Biochemist: This site on a bacterial response regulator receiver protein mixes exposed hydrophobic side chains with charged groups. How does a nanobody cover the greasy parts while satisfying the polar ones?

The target: MEKKSILIIDDDPLTCTVIKNHLRNSMYTSTCLRKGTTASELLFRTPDDFSLIFLDRVLPDIDSSALLKSLKTHPTLRAIPVIMITANAEKSEKINAFQNGIYDLLMKPLDKKLLLLVIKRALEDSRNLVLC

The starting nanobody: QVQLQESGGGLVQAGGSLRLSCAASGTTASFYLMGWYRQAPGKQREWVAGIFSTGTIAYADFVKGRFTISRDNAKNTVFLQMNSLKPEDTAVYYCNRLDLNTGRPNEPWGKGTQVTVSS

Here is the predicted structure of the unmutated complex.
């Protein structure tokens, strides 16, 4: 059975712990990285390794919008659904997320049921686009 | 391939209401990441509203609570309820899905549905 690998880009170790705990006993594996530059290097080096990205809106080292833009210009990485996570979803953040092609936007603290639902939908949408 | 058909436009007096529909057909693939757009004569197409896969909704600033986007997954249909219409809302309205590969609306666009608001 092939497990889907998820990349979590967030500098808050609590976020990583919460997501990994929510994914326990699921068919998903996850990798946490604290910095956008480290995540970018990994993704560009191994573009086939991850099926889904959780991206914190605020990163300590780079603009998350710039990282997203670089992923969307890459022939392989652009197909990976990106779910933005944020502590506060103001109206402007929802507008920006939708217009920049973020698959979904989740509020911290991350609810287990919603997290699993959005992962399932994002992976199904990615597979259906390829299979069509 | 998902095919989208806009409907529900028409002529209405200012202050009136219209309900636009966006019916998806073709495959049974999901139609999440749906949005409404509009284009007035001589202007660029602009985003009106969007709905994420989990149902989170976003509206353009000019909507100011007058429009409501909703989705009926069982019918593969997205709606735009437009209330308190103004002459400035006169435009061709389009629905579209975001292309996950580009993060932009799919091409080509549909024919849209004309909304005309008289004063």
């Amino acid at each position: 059975m092939e497990k889907k690998s998820i990349l979590i880009i967030d500098d808050d170790p609590l976020t990583c712990t919460v997501i990994k705990n929510h994914l326990r006993n699921s068919m998903y594996t996850s990798t946490c990285l604290r910095k956008g530059t480290t995540a970018s290097e990994l993704l560009f080096r191994t573009p086939d390794d991850f099926s889904l990205i959780f991206l914190d809106r605020v990163l300590p080292d780079i603009d998350s919008s710039a990282l997203l833009k670089s992923l969307k210009t890459h022939p392989t990485l652009r197909a990976i659904p990106v779910i933005m996570i944020t502590a506060n979803a103001e109206k402007s953040e929802k507008i920006n997320a939708f217009q920049n092609g973020i698959y979904d936007l989740l509020m911290k603290p991350l609810d287990k049921k919603l997290l699993l639902l959005v992962i399932k939908r994002a992976l199904e949408d990615s597979r259906n686009l390829v299979l069509c | 391939q998902v095919q989208l058909q806009e409907s529900g436009g028409g002529l209405v007096q200012a202050g009136g209401s219209l309900r636009l529909s966006c019916a998806a057909s073709g495959t049974t693939a999901s139609f999440y990441l749906m949005g409404w757009y509009r284009q007035a004569p001589g202007k660029q197409r602009e985003w009106v509203a969007g709905i994420f896969s989990t149902g989170t909704i976003a509206y353009a600033d000019f909507v100011k609570g007058r429009f409501t986007i909703s989705r009926d997954n069982a019918k593969n249909t997205v709606f735009l309820q437009m209330n308190s219409l103004k002459p400035e809302d006169t435009a061709v309205y389009y629905c579209n899905r975001l292309d996950l590969n580009t993060g932009r609306p799919n091409e080509p666009w549909g024919k849209g549905t004309q909304v005309t608001v008289s004063s």

Structural biologist: We can compare each mutant with the current lead, the best design up to that point. All structures and binding effects here are computed, not measured, and may be mistaken. Numbering is sequential along each chain and follows no antibody scheme.

Biochemist: What does I51F, in CDR2, do?

Structural biologist: It makes a much poorer predicted binder. The binder's Ile51 only grazes target Phe98, and the mutant has no reliable bound arrangement. The larger ring may disturb the nanobody's own packing, but the contacts don't settle that.

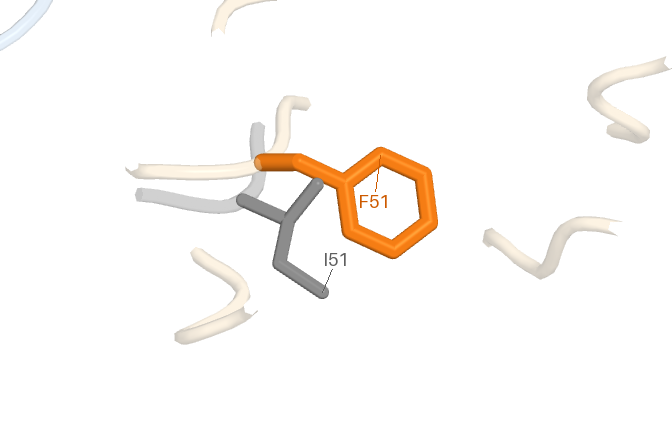
I51F, with the old side chain gray and the new one orange; target residues, blue in these close-ups, are too distant to appear. Here and below, any dashes link polar atoms that lie close in one sampled model; some don't hold up in repeat predictions, and the text doesn't count them.

Biochemist: And G103D, in CDR3?

Structural biologist: Predicted affinity is far lower. The binder's Gly103 lies lightly against target Gln99, Asn100 and Gly101, and with aspartate the complex becomes uncertain. Perhaps this spot has no room for a charged side chain, or the loop needs glycine's flexibility.

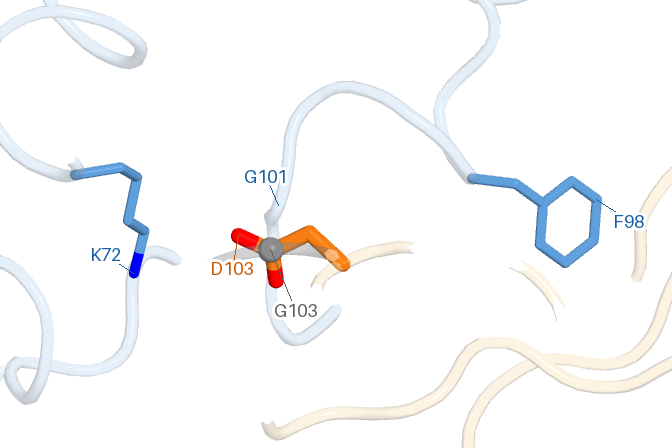
G103D, with target Lys72, Phe98 and Gly101.

Biochemist: What about T54I+L98R, spanning CDR2 and CDR3?

Structural biologist: That is a better predicted binder and becomes the current lead. The binder's Ile54 gives up threonine's side-chain hydrogen bond to target Asp104 but keeps the backbone one, and its packing extends from target Leu114 and Val118 to Leu117. The binder's Arg98 rests against target Phe98, as leucine did, and adds hydrogen bonds to the target backbone at Phe98 and Gln99. Both changes look chemically suitable, though this mutant can't divide the credit.

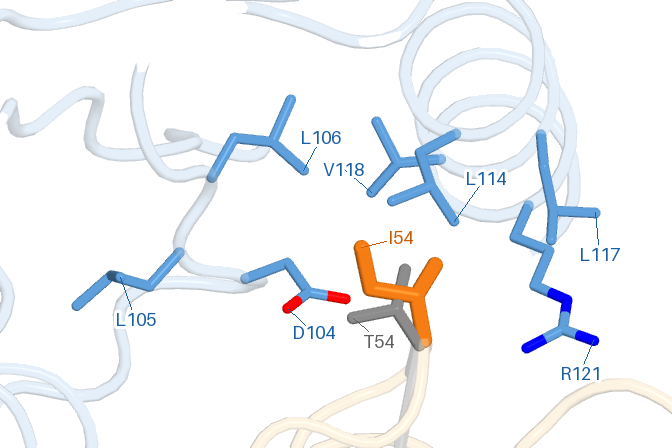
T54I, with target Asp104, Leu114, Leu117 and Val118.

Biochemist: How does G35F fare, in CDR1?

Structural biologist: It is predicted to be very harmful. The binder's Gly35 just reaches target Phe98, and with phenylalanine there no dependable complex emerges. A bulky ring probably crowds a space that glycine leaves open.

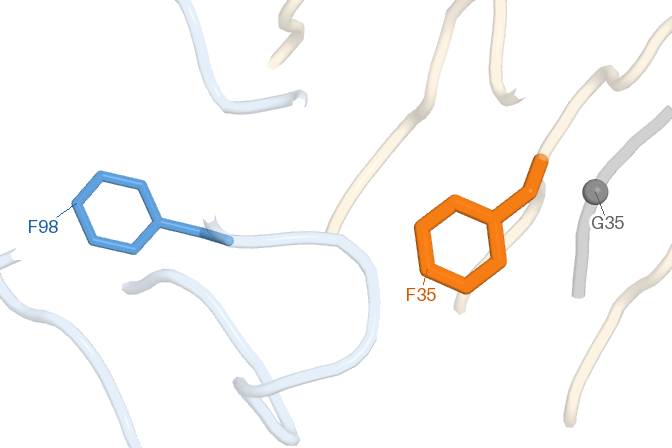
G35F beside target Phe98.

Biochemist: Take L33I+F52W, in CDR1 and CDR2.

Structural biologist: This is a far poorer predicted binder. In the current lead, Leu33 contacts target Phe98, Gly101 and Ile102, while Phe52 sits against target Ala97, Phe98 and Asp104. The mutant can't be placed with confidence. Both residues stay hydrophobic, so shape may be the trouble, at either position or both.

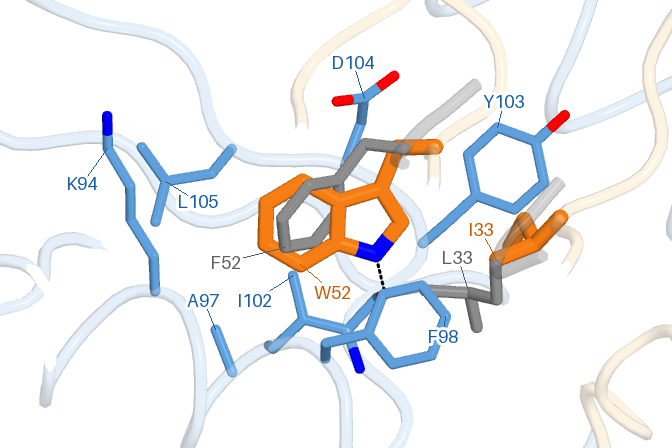
L33I+F52W, with target Ala97, Phe98, Ile102, Tyr103 and Asp104.

Biochemist: What happens with L100A, in CDR3?

Structural biologist: Predicted affinity is higher, so this is now the current lead. The binder's Ala100 still touches target Tyr103, but loses leucine's contact with target Leu129 and a backbone hydrogen bond to target Lys72. Meanwhile, binder Tyr32 leaves target Tyr103 and Asp125 to lie against Arg121 and hydrogen-bond to Glu124. Binder Phe52 gains target Tyr103, and binder Leu33 loses target Phe98. The smaller side chain may let neighbouring loops settle more favorably.

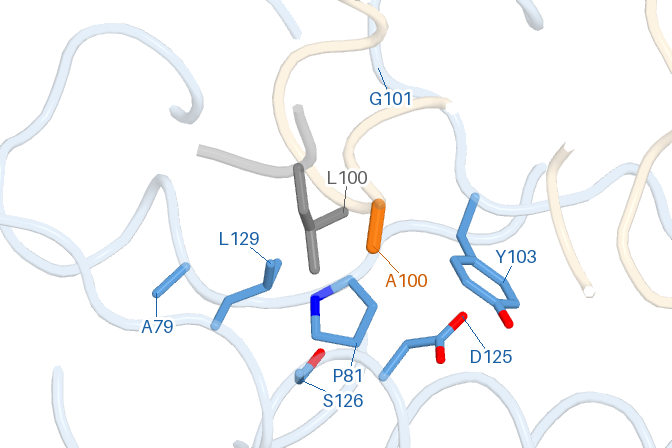
L100A, with target Ala79, Pro81, Tyr103 and Leu129.

Biochemist: And L33I+I54R?

Structural biologist: Predicted affinity is much lower, with no trustworthy binding geometry. In the current lead, Leu33 meets target Tyr103, and Ile54 nestles among target Leu114, Leu117 and Val118. Putting arginine's charge in that hydrophobic patch could be costly, but L33I might also be responsible.

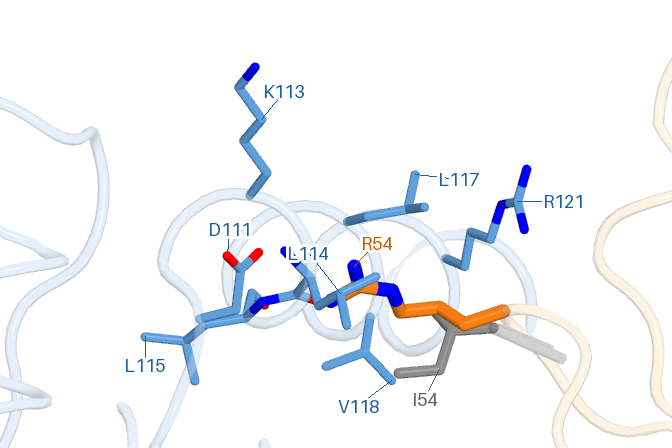
I54R laid onto the earlier design's pose, with target Asp111, Leu114, Leu117, Val118 and Arg121.

Biochemist: What does L33I do alone?

Structural biologist: It is predicted to be strongly harmful. The binder's Ile33 keeps target Tyr103 and adds Phe98, and binder Arg98 gains a hydrogen bond to the target's Tyr103 backbone, so the contacts don't explain the drop. Branching nearer the backbone may fit poorly. Since both double mutants carried this mutation, we can't specifically blame F52W or I54R.

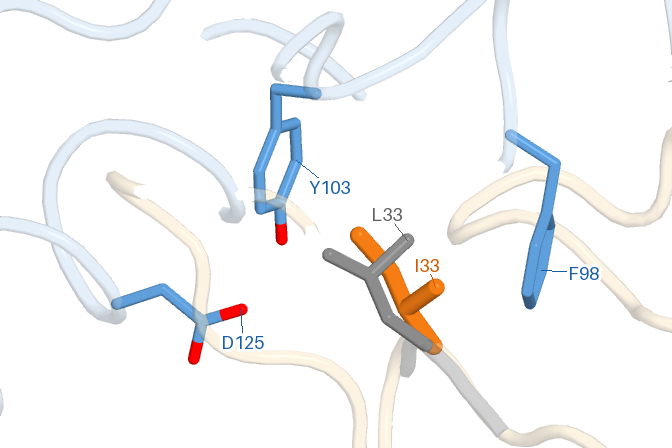
L33I, with target Phe98, Tyr103 and Asp125.

Biochemist: How about G35D+F52L?

Structural biologist: It is a poorer predicted binder. The binder's Asp35 finds no lasting partner, where glycine brushed target Phe98. Binder Leu52 keeps target Phe98 and Asp104 and adds Ile102, but loses Ala97, Tyr103 and Leu105. Nearby, binder Thr56 shifts from target Lys94 to Phe98, and binder Arg98 loses a hydrogen bond to the target's Ile102 backbone. Either an unpaired charge or the missing ring could account for the result.

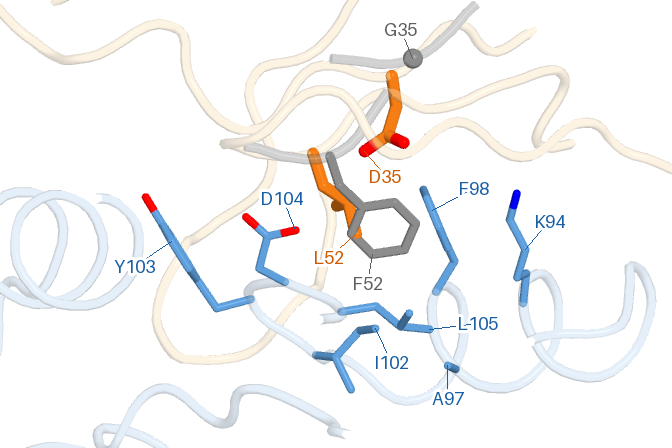
G35D+F52L, with target Ala97, Phe98, Ile102, Tyr103, Asp104 and Leu105.

Biochemist: R98L restores a starting residue. What is the effect?

Structural biologist: Predicted affinity is far lower. Leucine still lies against target Phe98, but cannot make arginine's hydrogen bonds to the target backbone at Phe98 and Ile102. Binder Tyr32 also loses its bond to target Glu124, and binder Phe52 loses target Leu105. Arginine seems valuable because it can pack and donate hydrogen bonds at once, and it stays.

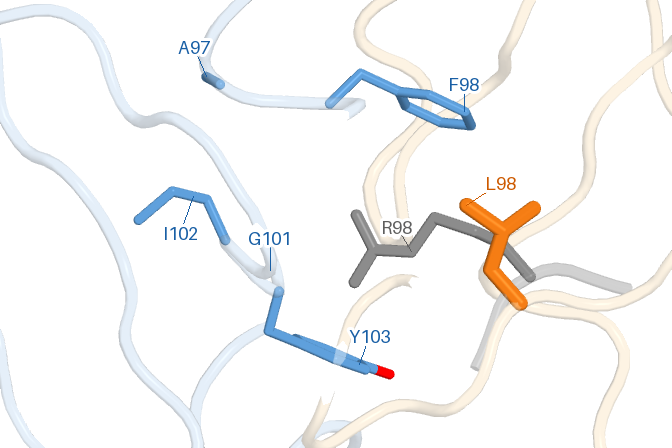
R98L, with target Phe98, Gly101 and Ile102.

Biochemist: What about S53G, in CDR2?

Structural biologist: That gives a much poorer predicted binder. The binder's Ser53 hydrogen-bonds to target Asp104 through both side chain and backbone. Glycine keeps the backbone bond and gains one to target Tyr103, but loses the hydroxyl's bond and a backbone bond to target Arg121. The bonds from binder Ser30 and Tyr32 to target Asp125 and Glu124 disappear too. Serine probably helps hold the loops in register.

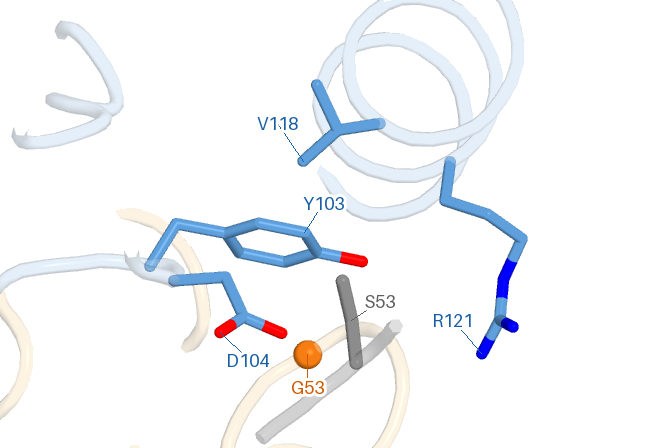
S53G, with target Tyr103, Asp104, Val118 and Arg121.

Biochemist: And I54T, another return to a starting residue?

Structural biologist: It is predicted to be very harmful, leaving no well-defined complex. This suggests that isoleucine's fit against target Leu114, Leu117 and Val118 matters more than a hydroxyl near Asp104. The starting nanobody does dock with threonine, so the effect apparently depends on the other mutations.

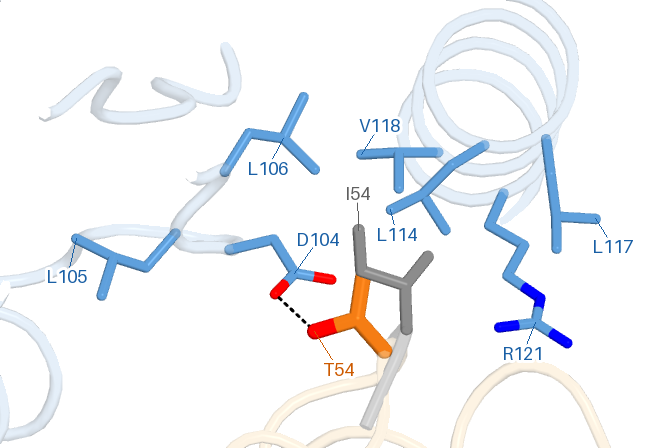
I54T, with target Asp104, Leu114, Leu117 and Val118.

Biochemist: What does Y59H do, in CDR2?

Structural biologist: It is predicted to be helpful and joins the current lead. Tyrosine and histidine alike only skim target Lys91 and Ile95 at the rim of the interface, so the contacts offer no reason for the gain.

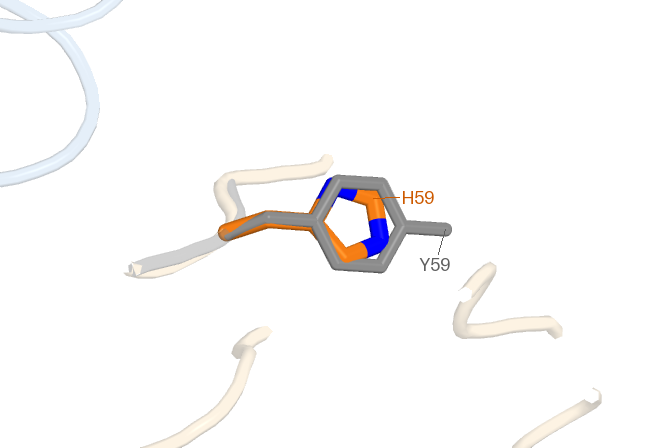
Y59H, with no target residue near enough to draw.

Biochemist: And I57T+N106G, in CDR2 and CDR3?

Structural biologist: This is a better predicted binder, and both mutations carry forward. The binder's Thr57, like isoleucine, makes only glancing contact with target Lys94, and binder position 106 has no persistent target contact before or after. A more polar surface or a freer loop might help, but neither mutation is isolated.

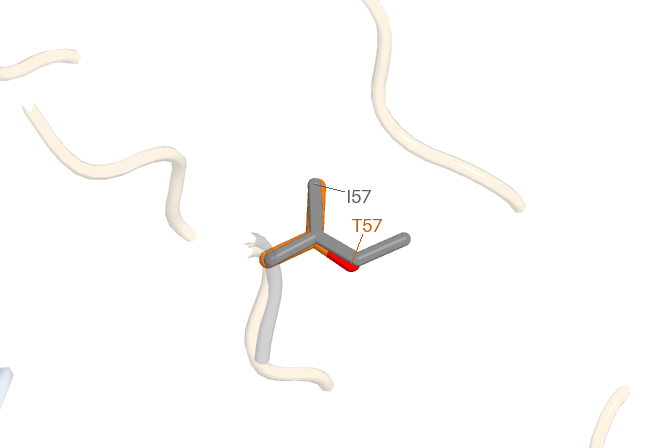
I57T, with no target residue close enough to show.

Biochemist: How does F52D fare?

Structural biologist: Predicted affinity is much lower, and the mutant has no convincing placement. The binder's Phe52 spreads over target Ala97, Phe98, Tyr103, Asp104 and Leu105. Aspartate presumably forfeits that packing while bringing a negative charge near target Asp104.

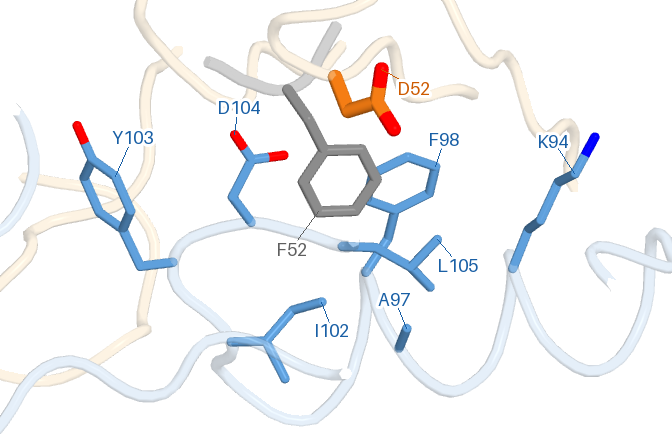
F52D, with target Ala97, Phe98, Tyr103, Asp104 and Leu105.

Biochemist: And I54Y?

Structural biologist: It is a far poorer predicted binder, without a reliable docked structure. Tyrosine's long, rigid side chain may not fit where isoleucine meets target Leu114, Leu117 and Val118. Taken with threonine, this points to a need for both hydrophobicity and compact shape.

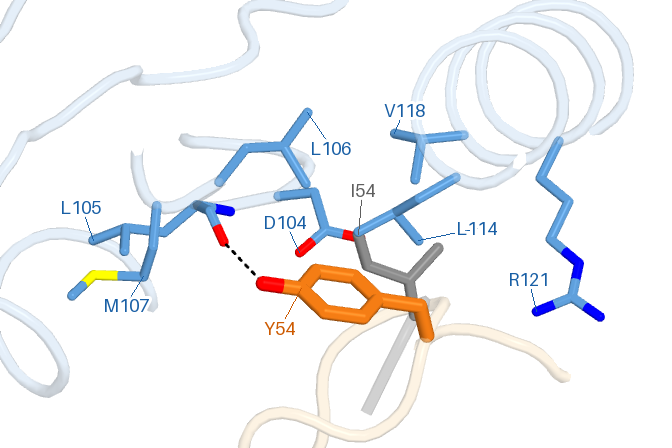
I54Y, with target Asp104, Leu106, Leu114, Val118 and Arg121.

Biochemist: Which design comes out best overall?

Structural biologist: The one carrying T54I+I57T+Y59H+L98R+L100A+N106G. It is a far better predicted binder than the start, with a confidently modelled interface.

Its sequence: QVQLQESGGGLVQAGGSLRLSCAASGTTASFYLMGWYRQAPGKQREWVAGIFSIGTTAHADFVKGRFTISRDNAKNTVFLQMNSLKPEDTAVYYCNRRDANTGRPGEPWGKGTQVTVSS

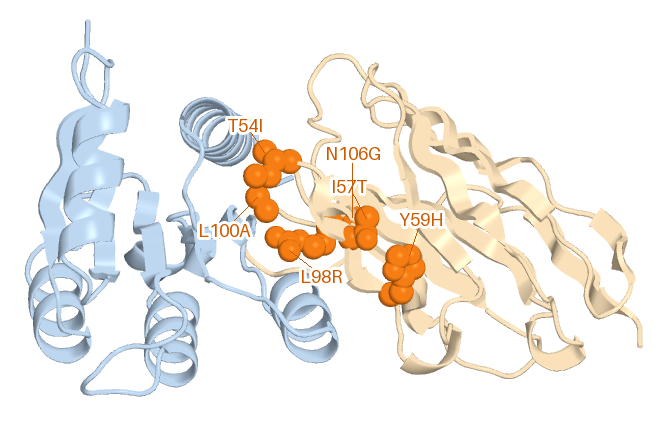
The whole final complex, with the target pale blue, the binder pale orange and side chains that differ from the start as orange spheres.

Biochemist: So what does this target want from a binder?

Structural biologist: The predictions favor an interface built around CDR2: the Phe52 ring over the target's Phe98 and Tyr103 region, the Ser53 hydroxyl on target Asp104, and compact, hydrophobic Ile54 against target Leu114, Leu117 and Val118. In CDR3, they favor Arg98 donating hydrogen bonds to the target backbone, and a small Ala100. In CDR1, they prefer leucine to isoleucine at position 33. Away from the core, they favor the binder's His59 and the pairing of Thr57 with Gly106, for unclear reasons.

On the binder, they argue against phenylalanine at 35 or 51, aspartate at 52 or 103, glycine at 53, and threonine or tyrosine at 54. Overall, they favor closely fitted hydrophobic side chains beside well-placed hydrogen bonds, with little tolerance for extra aromatic bulk.